Side-chain swaps in a minibinder against a probable molybdenum cofactor guanylyltransferase

The target was a probable molybdenum cofactor guanylyltransferase from Bacteroidota, or possibly one domain of it.

Target sequence: MISKADITGIVLAGGQSRRMGFNKAEASLNGESMLTRMIEKLSALTPNLLLSTGSSTYPNIHWPQIPDEYINCGPLGGIYSAIKASTTPLNIVVSCDMPLISSSLLLQLVGQAMENDAMITVPVDADNQLQLLCAVYHKNILPLIEKQIKQKSLKLKMMASLASVNKVHINIHHPLYSPHTFTNVNTPGTLKTMRELWQKDR

Starting binder sequence: REKITKEMQKFFDEFDISDEIRFDFKLIVLFIDTKAGKEAIKEFLKAVKRNMKEQGYSDKEIKKQLKKLKKVLKKLINQ

The predicted pose of the binder on its target:
């Protein structure tokens, strides 16, 4: 039986938004960087936490920082390298770009992954899209991901189509559902919108 | 812990609380020794409130039950 100690949190902090000249991982949301916010959220779930940093370095962050082994492979490369560095079977992977991800959703994903043998446990949003940058990956997915990288098949959706997947359907009528749960912050305009939503949600 | 779980099960049955929310409670109990589990209690209470509103319970009844639930959940946090 998988326990809470068998879970690693992975924050995807690689890449930088080139629009508007800001590093989205260091962008602030109510006085707290999106990176720091996601670190706090995952560290509240498990003591085992890694940062996937791509080609970046965050000198003031003391959690282990895992660079991409396969460069220029997008988020798939970061996911591969971080899961490879992990010592646990379950790995909850979350992009720091999704500042409105709730603790309840993270617990649901981990709970579903603990009760299922799938390689990926992933939420399906209201548009029927797999949110592969907010999902639990079993470490046994590594051979599949590496094969996809070596074949230069880098799309997350293609990788997922070849894996065993446990889909967690988000009930749009659930009282805590928000259409903004999986919104990515990629621009200063989007960041402003998320700041307003954050204030209303508190 | 066993007494608290039985109390919550009685509540869930009496007010026909959805299976989705009952699963949320199971996860809170499992992770109660973590900060994430404790943080999820606020979201759980919101979900119960909205589920009861959708079923047509009055605001007065909902307030009464949420007050009782908060007391039960406080015992869970302290144990």
């Amino acid at each position: 039986m998988i326990s809470k100690a068998d879970i690693t949190g992975i924050v995807l902090a690689g890449g930088q938004s080139r629009r508007m000249g800001f590093n989205k991982a260091e962008a602030s949301l109510n006085g707290e960087s999106m990176l720091t916010r996601m670190i706090e959220k995952l560290s509240a779930l498990t003591p085992n936490l890694l940062l996937s940093t791509g080609s970046s370095t965050y000198p003031n962050i003391h959690w282990p920082q895992i660079p991409d082994e396969y460069i220029n492979c997008g988020p798939l490369g970061g996911i591969y390298s971080a899961i490879k560095a992990s010592t646990t079977p379950l790995n909850i992977v979350v992009s720091c770009d999704m500042p409105l991800i709730s603790s309840s959703l993270l617990l649901q994903l981990v709970g579903q992954a603990m009760e299922n043998d799938a390689m990926i446990t992933v939420p399906v949003d209201a548009d029927n899209q797999l949110q592969l940058l907010c999902a639990v990956y079993h470490k046994n997915i590594l051979p599949l991901i590496e094969k996809q990288i070596k074949q230069k098949s880098l799309k997350l959706k293609m990788m997922a189509s070849l894996a065993s997947v446990n889909k967690v359907h988000i009930n749009i009528h659930h009282p805590l559902y928000s259409p903004h749960t999986f919104t990515n912050v990629n621009t200063p305009g989007t960041l402003k919108t998320m700041r307003e939503l954050w204030q209303k949600d508190r | 812990r066993e007494k608290i779980t039985k109390e919550m099960q009685k509540f869930f049955d009496e007010f026909d609380i959805s299976d989705e929310i009952r699963f949320d409670f199971k996860l809170i109990v499992l992770f109660i020794d973590t900060k994430a589990g404790k943080e999820a209690i606020k979201e759980f209470l919101k979900a119960v409130k909205r589920n009861m509103k959708e079923q047509g319970y009055s605001d007065k009844e909902i307030k009464k039950q949420l007050k009782k639930l908060k007391k039960v959940l406080k015992k869970l946090i302290n144990q």

Every structure and every effect on binding described here was predicted by computer, and none was measured.

1. The first mutant changed D to F at position 24, in the binder's second helix, and predicted binding was greatly improved. The aspartate had only grazed the target's Q108 and H174, whereas the phenylalanine settled against the target's S104 and L176. A short, charged side chain has little to offer a leucine, so the gain probably came from covering that nonpolar surface with an aromatic ring. The binder's F23 and L27 also reached target G111, and its E20 moved from target H174 to P175. The hydrogen bonds from binder E20 to H174 and from binder E39 to target S103 were lost, evidently an affordable price. This mutant became the working design.

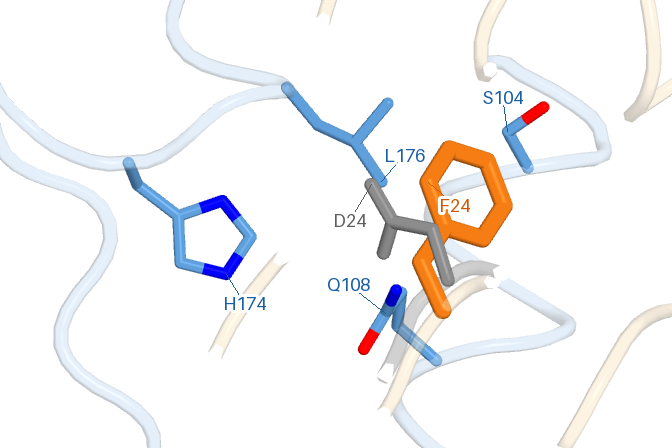
D to F at binder position 24, with the old side chain in gray, the new one in orange, and target residues S104, Q108, H174 and L176 in blue. The close-ups each come from a single predicted structure, whose polar contacts are dashed; the discussion ignores those that don't recur across predictions.

2. Next door on the same helix, F to Q at position 23 was predicted to be damaging. The phenylalanine had lain across the target's G111, Q112 and E115, but the glutamine found no lasting partner, and binder L27 lost touch with target L107. Because glycine has no side chain, it leaves a shallow space on a helix that a flat ring can cover. A flexible, polar glutamine seemed a poor substitute, even with polar target residues nearby. F23 stayed.

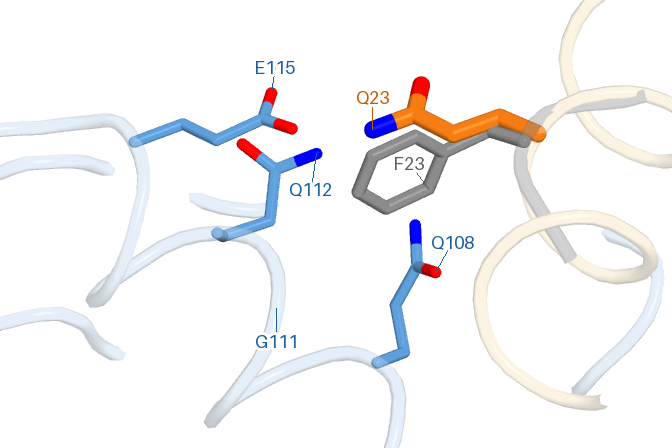
F to Q at binder position 23, shown with target Q108, G111, Q112 and E115.

3. In the binder's third helix, A to S at position 40 improved predicted binding. The alanine had made only glancing contact with the target's S104 and L107. The serine sat against S104 and formed a hydrogen bond with it, and the bond between binder E39 and target S103 returned. Serine is little more than alanine with a hydroxyl, so it probably supplied a polar partner for this spot without needing much extra room. S40 joined F24 in the working design.

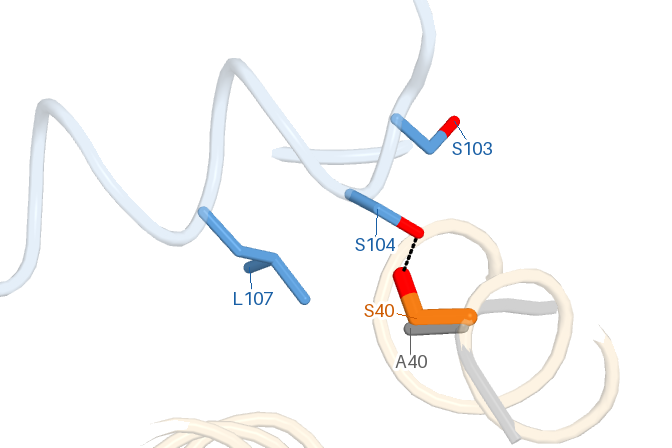
A to S at binder position 40, shown with target S103, S104 and L107.

4. Three swaps came together, L to I at position 30, D to E at position 33 and G to R at position 37, and predicted binding was sharply reduced. Beforehand, binder L30 had touched target M114 and made a backbone hydrogen bond to target K4. D33, in the loop after the second helix, had formed a salt bridge with that same lysine, and G37, in the third helix, had just brushed target L107. The mutant could not be placed reliably on the target, so there were no new contacts to interpret. A long, charged arginine in a space left by glycine was a plausible culprit, but no swap was tested alone. All three were discarded.

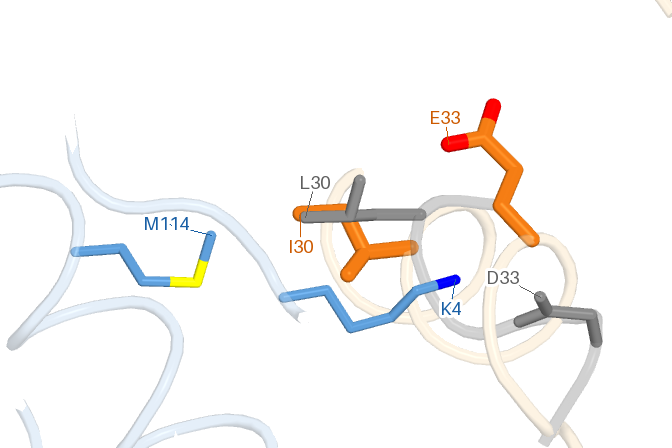
L to I at binder position 30 and D to E at position 33, with the mutant laid onto the earlier design's pose near target K4 and M114.

5. With F to L at position 23, predicted binding was reduced. Where the ring had covered the target's G111, Q112 and E115, the leucine only skimmed Q112. A new contact between binder A47 and target P175 did not make up the difference. Since both polar glutamine and nonpolar leucine had fallen short, the site appeared to depend on the reach and flat shape of an aromatic ring more than on hydrophobicity alone. The working design kept its phenylalanine.

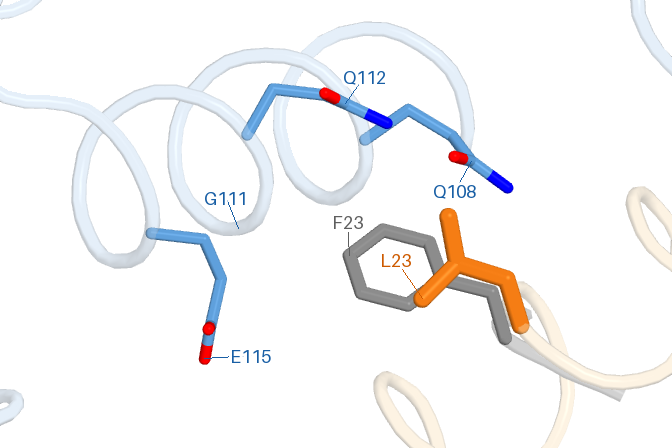
F to L at binder position 23, shown with target Q108, G111, Q112 and E115.

6. The swap of R to N at position 50, further along the third helix, was predicted to be tolerated, with no clear gain or loss. The arginine had rested against target P175 and hydrogen-bonded to its backbone, while the shorter asparagine made no consistent contact. Elsewhere, binder F23 took over from L27 in touching target Q108, and binder F31 reached target V110. A hydrogen bond from a long, mobile side chain at the rim competes with water, which may be why this one was dispensable. With nothing gained, R50 was retained.

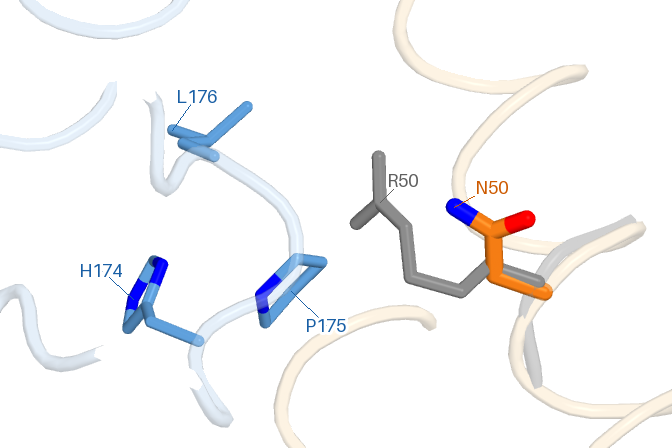
R to N at binder position 50, shown with target H174, P175 and L176.

7. After V to I at position 72, in the fourth helix, predicted binding was essentially unchanged. Neither side chain had any persistent contact with the target. Both are branched and nonpolar, differing by a single carbon, so this was a mild change away from the interface. The working design remained as it was.

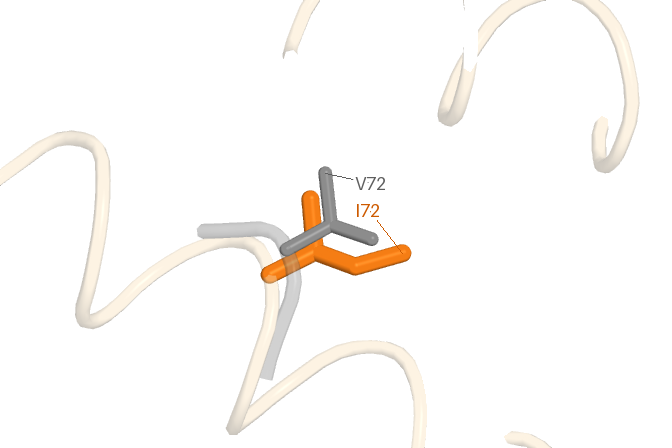
V to I at binder position 72, with no target residue close enough to be drawn.

8. At the end of the second helix, F to L at position 31 was predicted to be severely damaging. The phenylalanine had been lodged among the target's K4, I7, L45, L107 and M114, a largely nonpolar pocket to which even a lysine can contribute its hydrocarbon stem. With leucine there, no dependable bound arrangement emerged. The smaller side chain presumably could not span the pocket, which suggested that F31 anchored the interface. The swap was dropped.

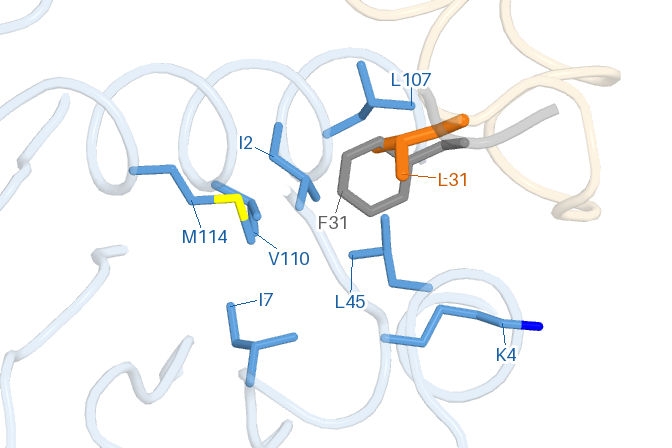
F to L at binder position 31, shown with target I2, K4, I7, L45, L107, V110 and M114.

9. The next mutant carried F to M at position 31, and its predicted binding was greatly reduced. Of the target residues that had surrounded the ring, the methionine held on to L107 alone. Binder L30 also lost target M114, although binder A47 gained target P175. Methionine is long and nonpolar, but it is also thin and flexible. Taken with the leucine result, this implied that the pocket needed the breadth and rigidity of a ring. F31 stayed in place.

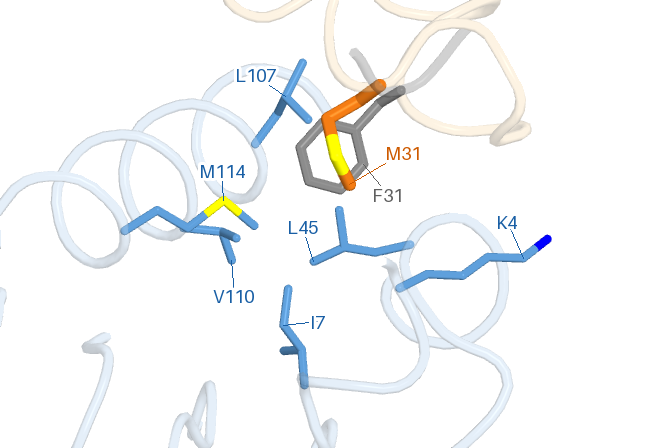
F to M at binder position 31, shown with target K4, I7, L45, L107, V110 and M114.

10. Near the start of the third helix, A to I at position 36 was predicted to be highly damaging. The alanine had nestled against the target's A44 and L45, with a backbone-to-backbone hydrogen bond to A44. The isoleucine kept all of this and also reached target S103 and L107, while binder A47 picked up target P175. However, binder K35 lost its own backbone bond to A44, binder L30 lost target M114, and binder F31 lost target I7. The bulkier residue probably acted as a wedge, adding contacts of its own while disturbing those of its neighbours. The alanine was kept.

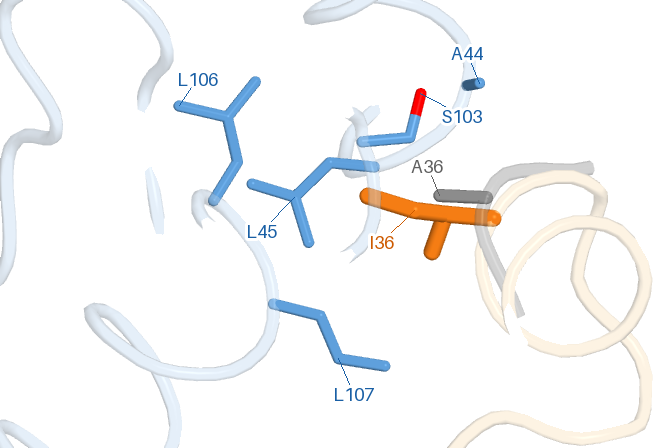
A to I at binder position 36, shown with target A44, L45, S103, L106 and L107.

11. A mutant combining K to E at position 10, F to Y at position 23 and L to E at position 30 was predicted to be advantageous. Position 10, in the first helix, had no regular contact with the target before or after. Y23 still lay against the target's Q112 and E115, exchanged G111 for Q108, and added a hydrogen bond to E115. E30 preserved the backbone bond to target K4 but gave up the leucine's contact with M114. Meanwhile, binder F31 traded target I7 for V110, and binder L27 lost target G111. A ring that could also donate a hydrogen bond to glutamate was an appealing explanation, but the other swaps, which made the binder more negative, might have contributed too. All three entered the working design, with the credit unresolved.

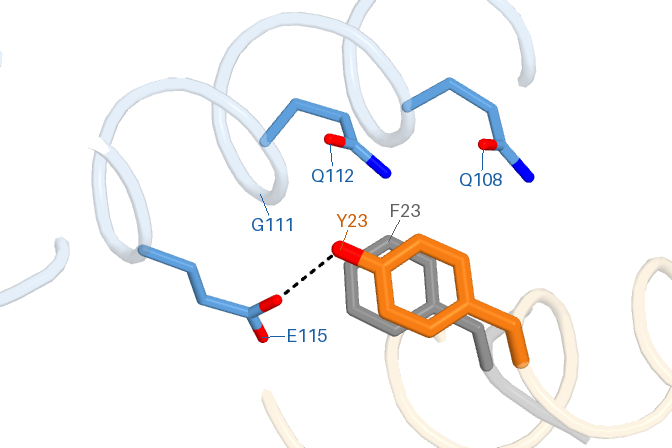
F to Y at binder position 23, shown with target Q108, G111, Q112 and E115.

12. Predicted binding was heavily reduced by K to S at position 26, F to R at position 31 and E to A at position 43, made together. Binder K26 had formed a salt bridge with target E115, F31 had filled the pocket of target K4, L45, L107, V110 and M114, and E43 had leaned on target S104. The mutant yielded no trustworthy placement on the target. Putting a positive charge into a nonpolar pocket beside a lysine was the likeliest problem, given how poorly milder replacements of F31 had fared. Still, the effects of shortening the other two side chains could not be separated from it. None was carried forward.

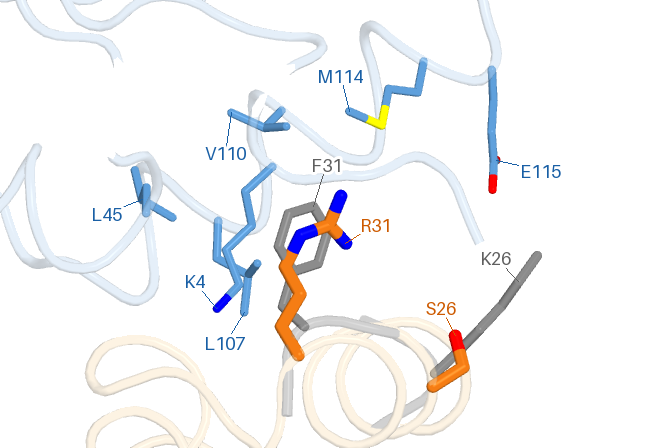
F to R at binder position 31 and K to S at position 26, shown with target K4, L45, L107, V110, M114 and E115.

13. The swap of A to D at position 36 was predicted to be very damaging. The aspartate remained against the target's A44 and L45 and formed a hydrogen bond with target S103, and binder K42 gained one to the backbone of target R202. Yet the alanine's backbone bond to A44 disappeared. As with isoleucine, a larger side chain seemed to disrupt the close approach of the two backbones, and here partly burying a charge beside a leucine may have added to the cost. The working design kept A36.

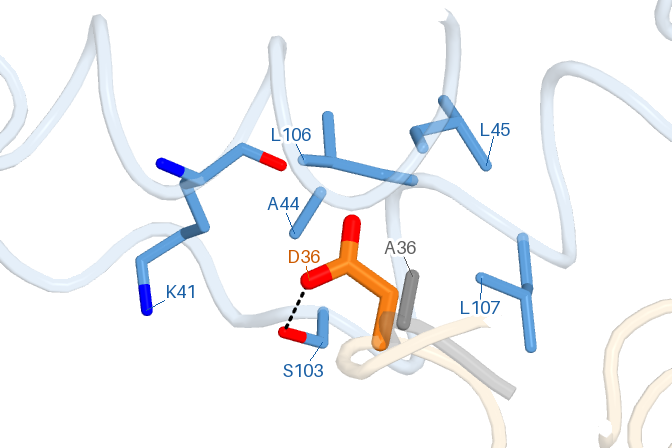
A to D at binder position 36, shown with target K41, A44, L45, S103, L106 and L107.

14. A to I at position 36 was then tried on the working design that now included E10, Y23 and E30, and predicted binding was again greatly reduced. The isoleucine retained the alanine's contacts with target A44 and L45, backbone bond included, and extended to target S103 and L106. Binder L27 also regained target L107. Once more, though, binder K35 lost its backbone bond to A44. Seeing the same loss in both backgrounds strengthened the inference that position 36 had room only for something very small. The swap was rejected.

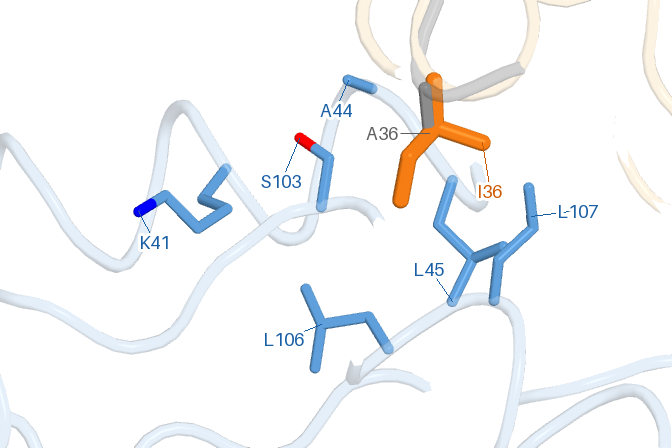
A to I at binder position 36 in the updated working design, shown with target K41, A44, L45, S103, L106 and L107.

15. One residue earlier, K to Y at position 35 brought a large reduction in predicted binding. Like the lysine, the tyrosine touched target A44 and made a backbone-to-backbone hydrogen bond with it, so the local contacts did not explain the result. Further away, binder Y23 lost target Q112 and binder F31 lost target M114. Those changes might have reflected a shift in how the binder sat, but the cause remained uncertain. K35 was retained.

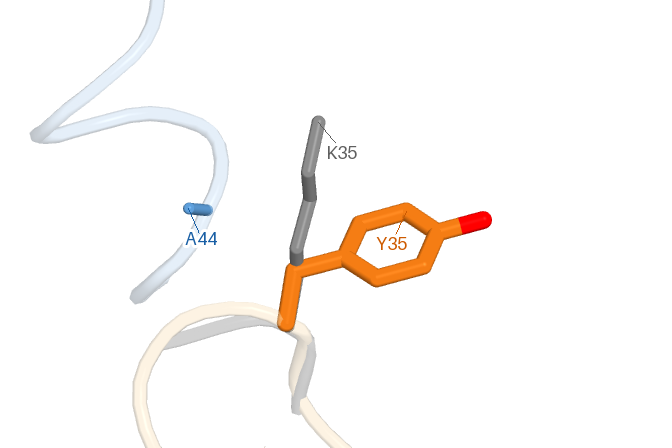
K to Y at binder position 35, shown with target A44.

16. In the third helix, E to D at position 43 was predicted to be advantageous. In the working design the glutamate had merely rested against target S104, whereas the aspartate both touched it and formed a hydrogen bond with it. Removing one carbon kept the charge and probably placed the carboxylate at a better distance from the serine. Binder Y23 lost target Q112, and binder R50 lost its bond to the backbone of target P175, a bond that had already looked dispensable. D43 was carried forward.

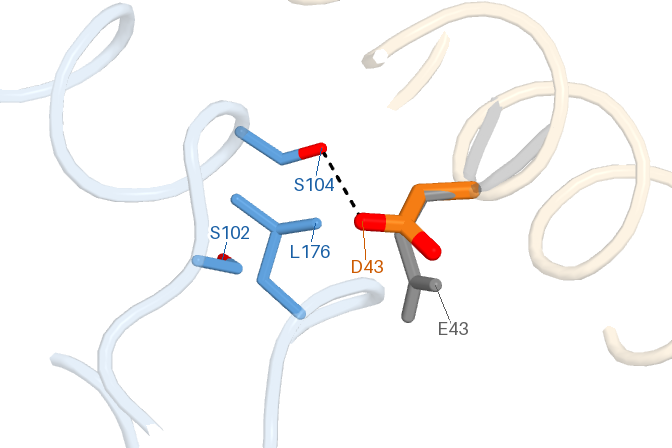
E to D at binder position 43, shown with target S102, S104 and L176.

That mutant was the best design overall. It differed from the start by E10, Y23, F24, E30, S40 and D43, its predicted binding was greatly improved, and its interface was modelled with confidence.

Final binder sequence: REKITKEMQEFFDEFDISDEIRYFFKLIVEFIDTKAGKESIKDFLKAVKRNMKEQGYSDKEIKKQLKKLKKVLKKLINQ

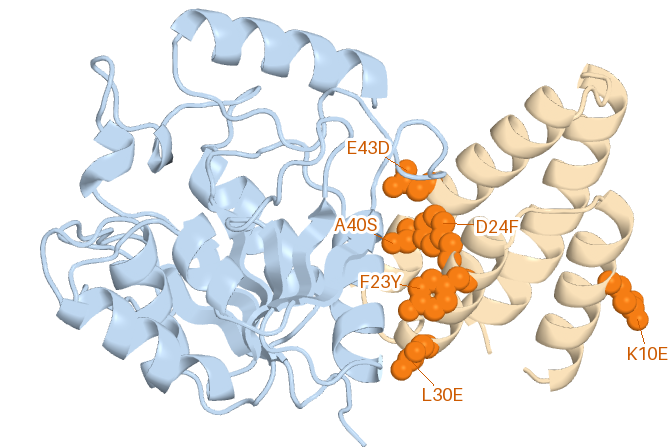
The whole final complex, with the target in pale blue, the binder in pale orange, and the side chains that differ from the start as orange spheres.

Taken together, the predictions favored a binder that presented aromatic rings from its second helix. F31 filled the pocket formed by the target's K4, L45, L107, V110 and M114, and neither leucine nor methionine could stand in for it. F24 covered target S104 and L176, and gave the largest predicted gain of any step. Position 23 did better with a ring than with glutamine or leucine, and the final tyrosine hydrogen-bonded to target E115, although its benefit was never isolated. Between the rings, binder L27 lay against target L107 and Q108, and binder K26 paired with E115, but neither was tested alone.

On the third helix, the predictions favored small side chains and a close fit. Alanine at position 36, with lysine kept at 35, allowed backbone hydrogen bonds to target A44, while the short, polar S40 and D43 engaged target S104. Positions 50 and 72 accepted the swaps tried there, without benefit. The changes to avoid, on this computed evidence, were removing the ring at 23 or 31, adding bulk or charge at 36, and placing tyrosine at 35. Extra contacts were no guarantee of better predicted binding when they came at the expense of the close backbone fit against the target's A44.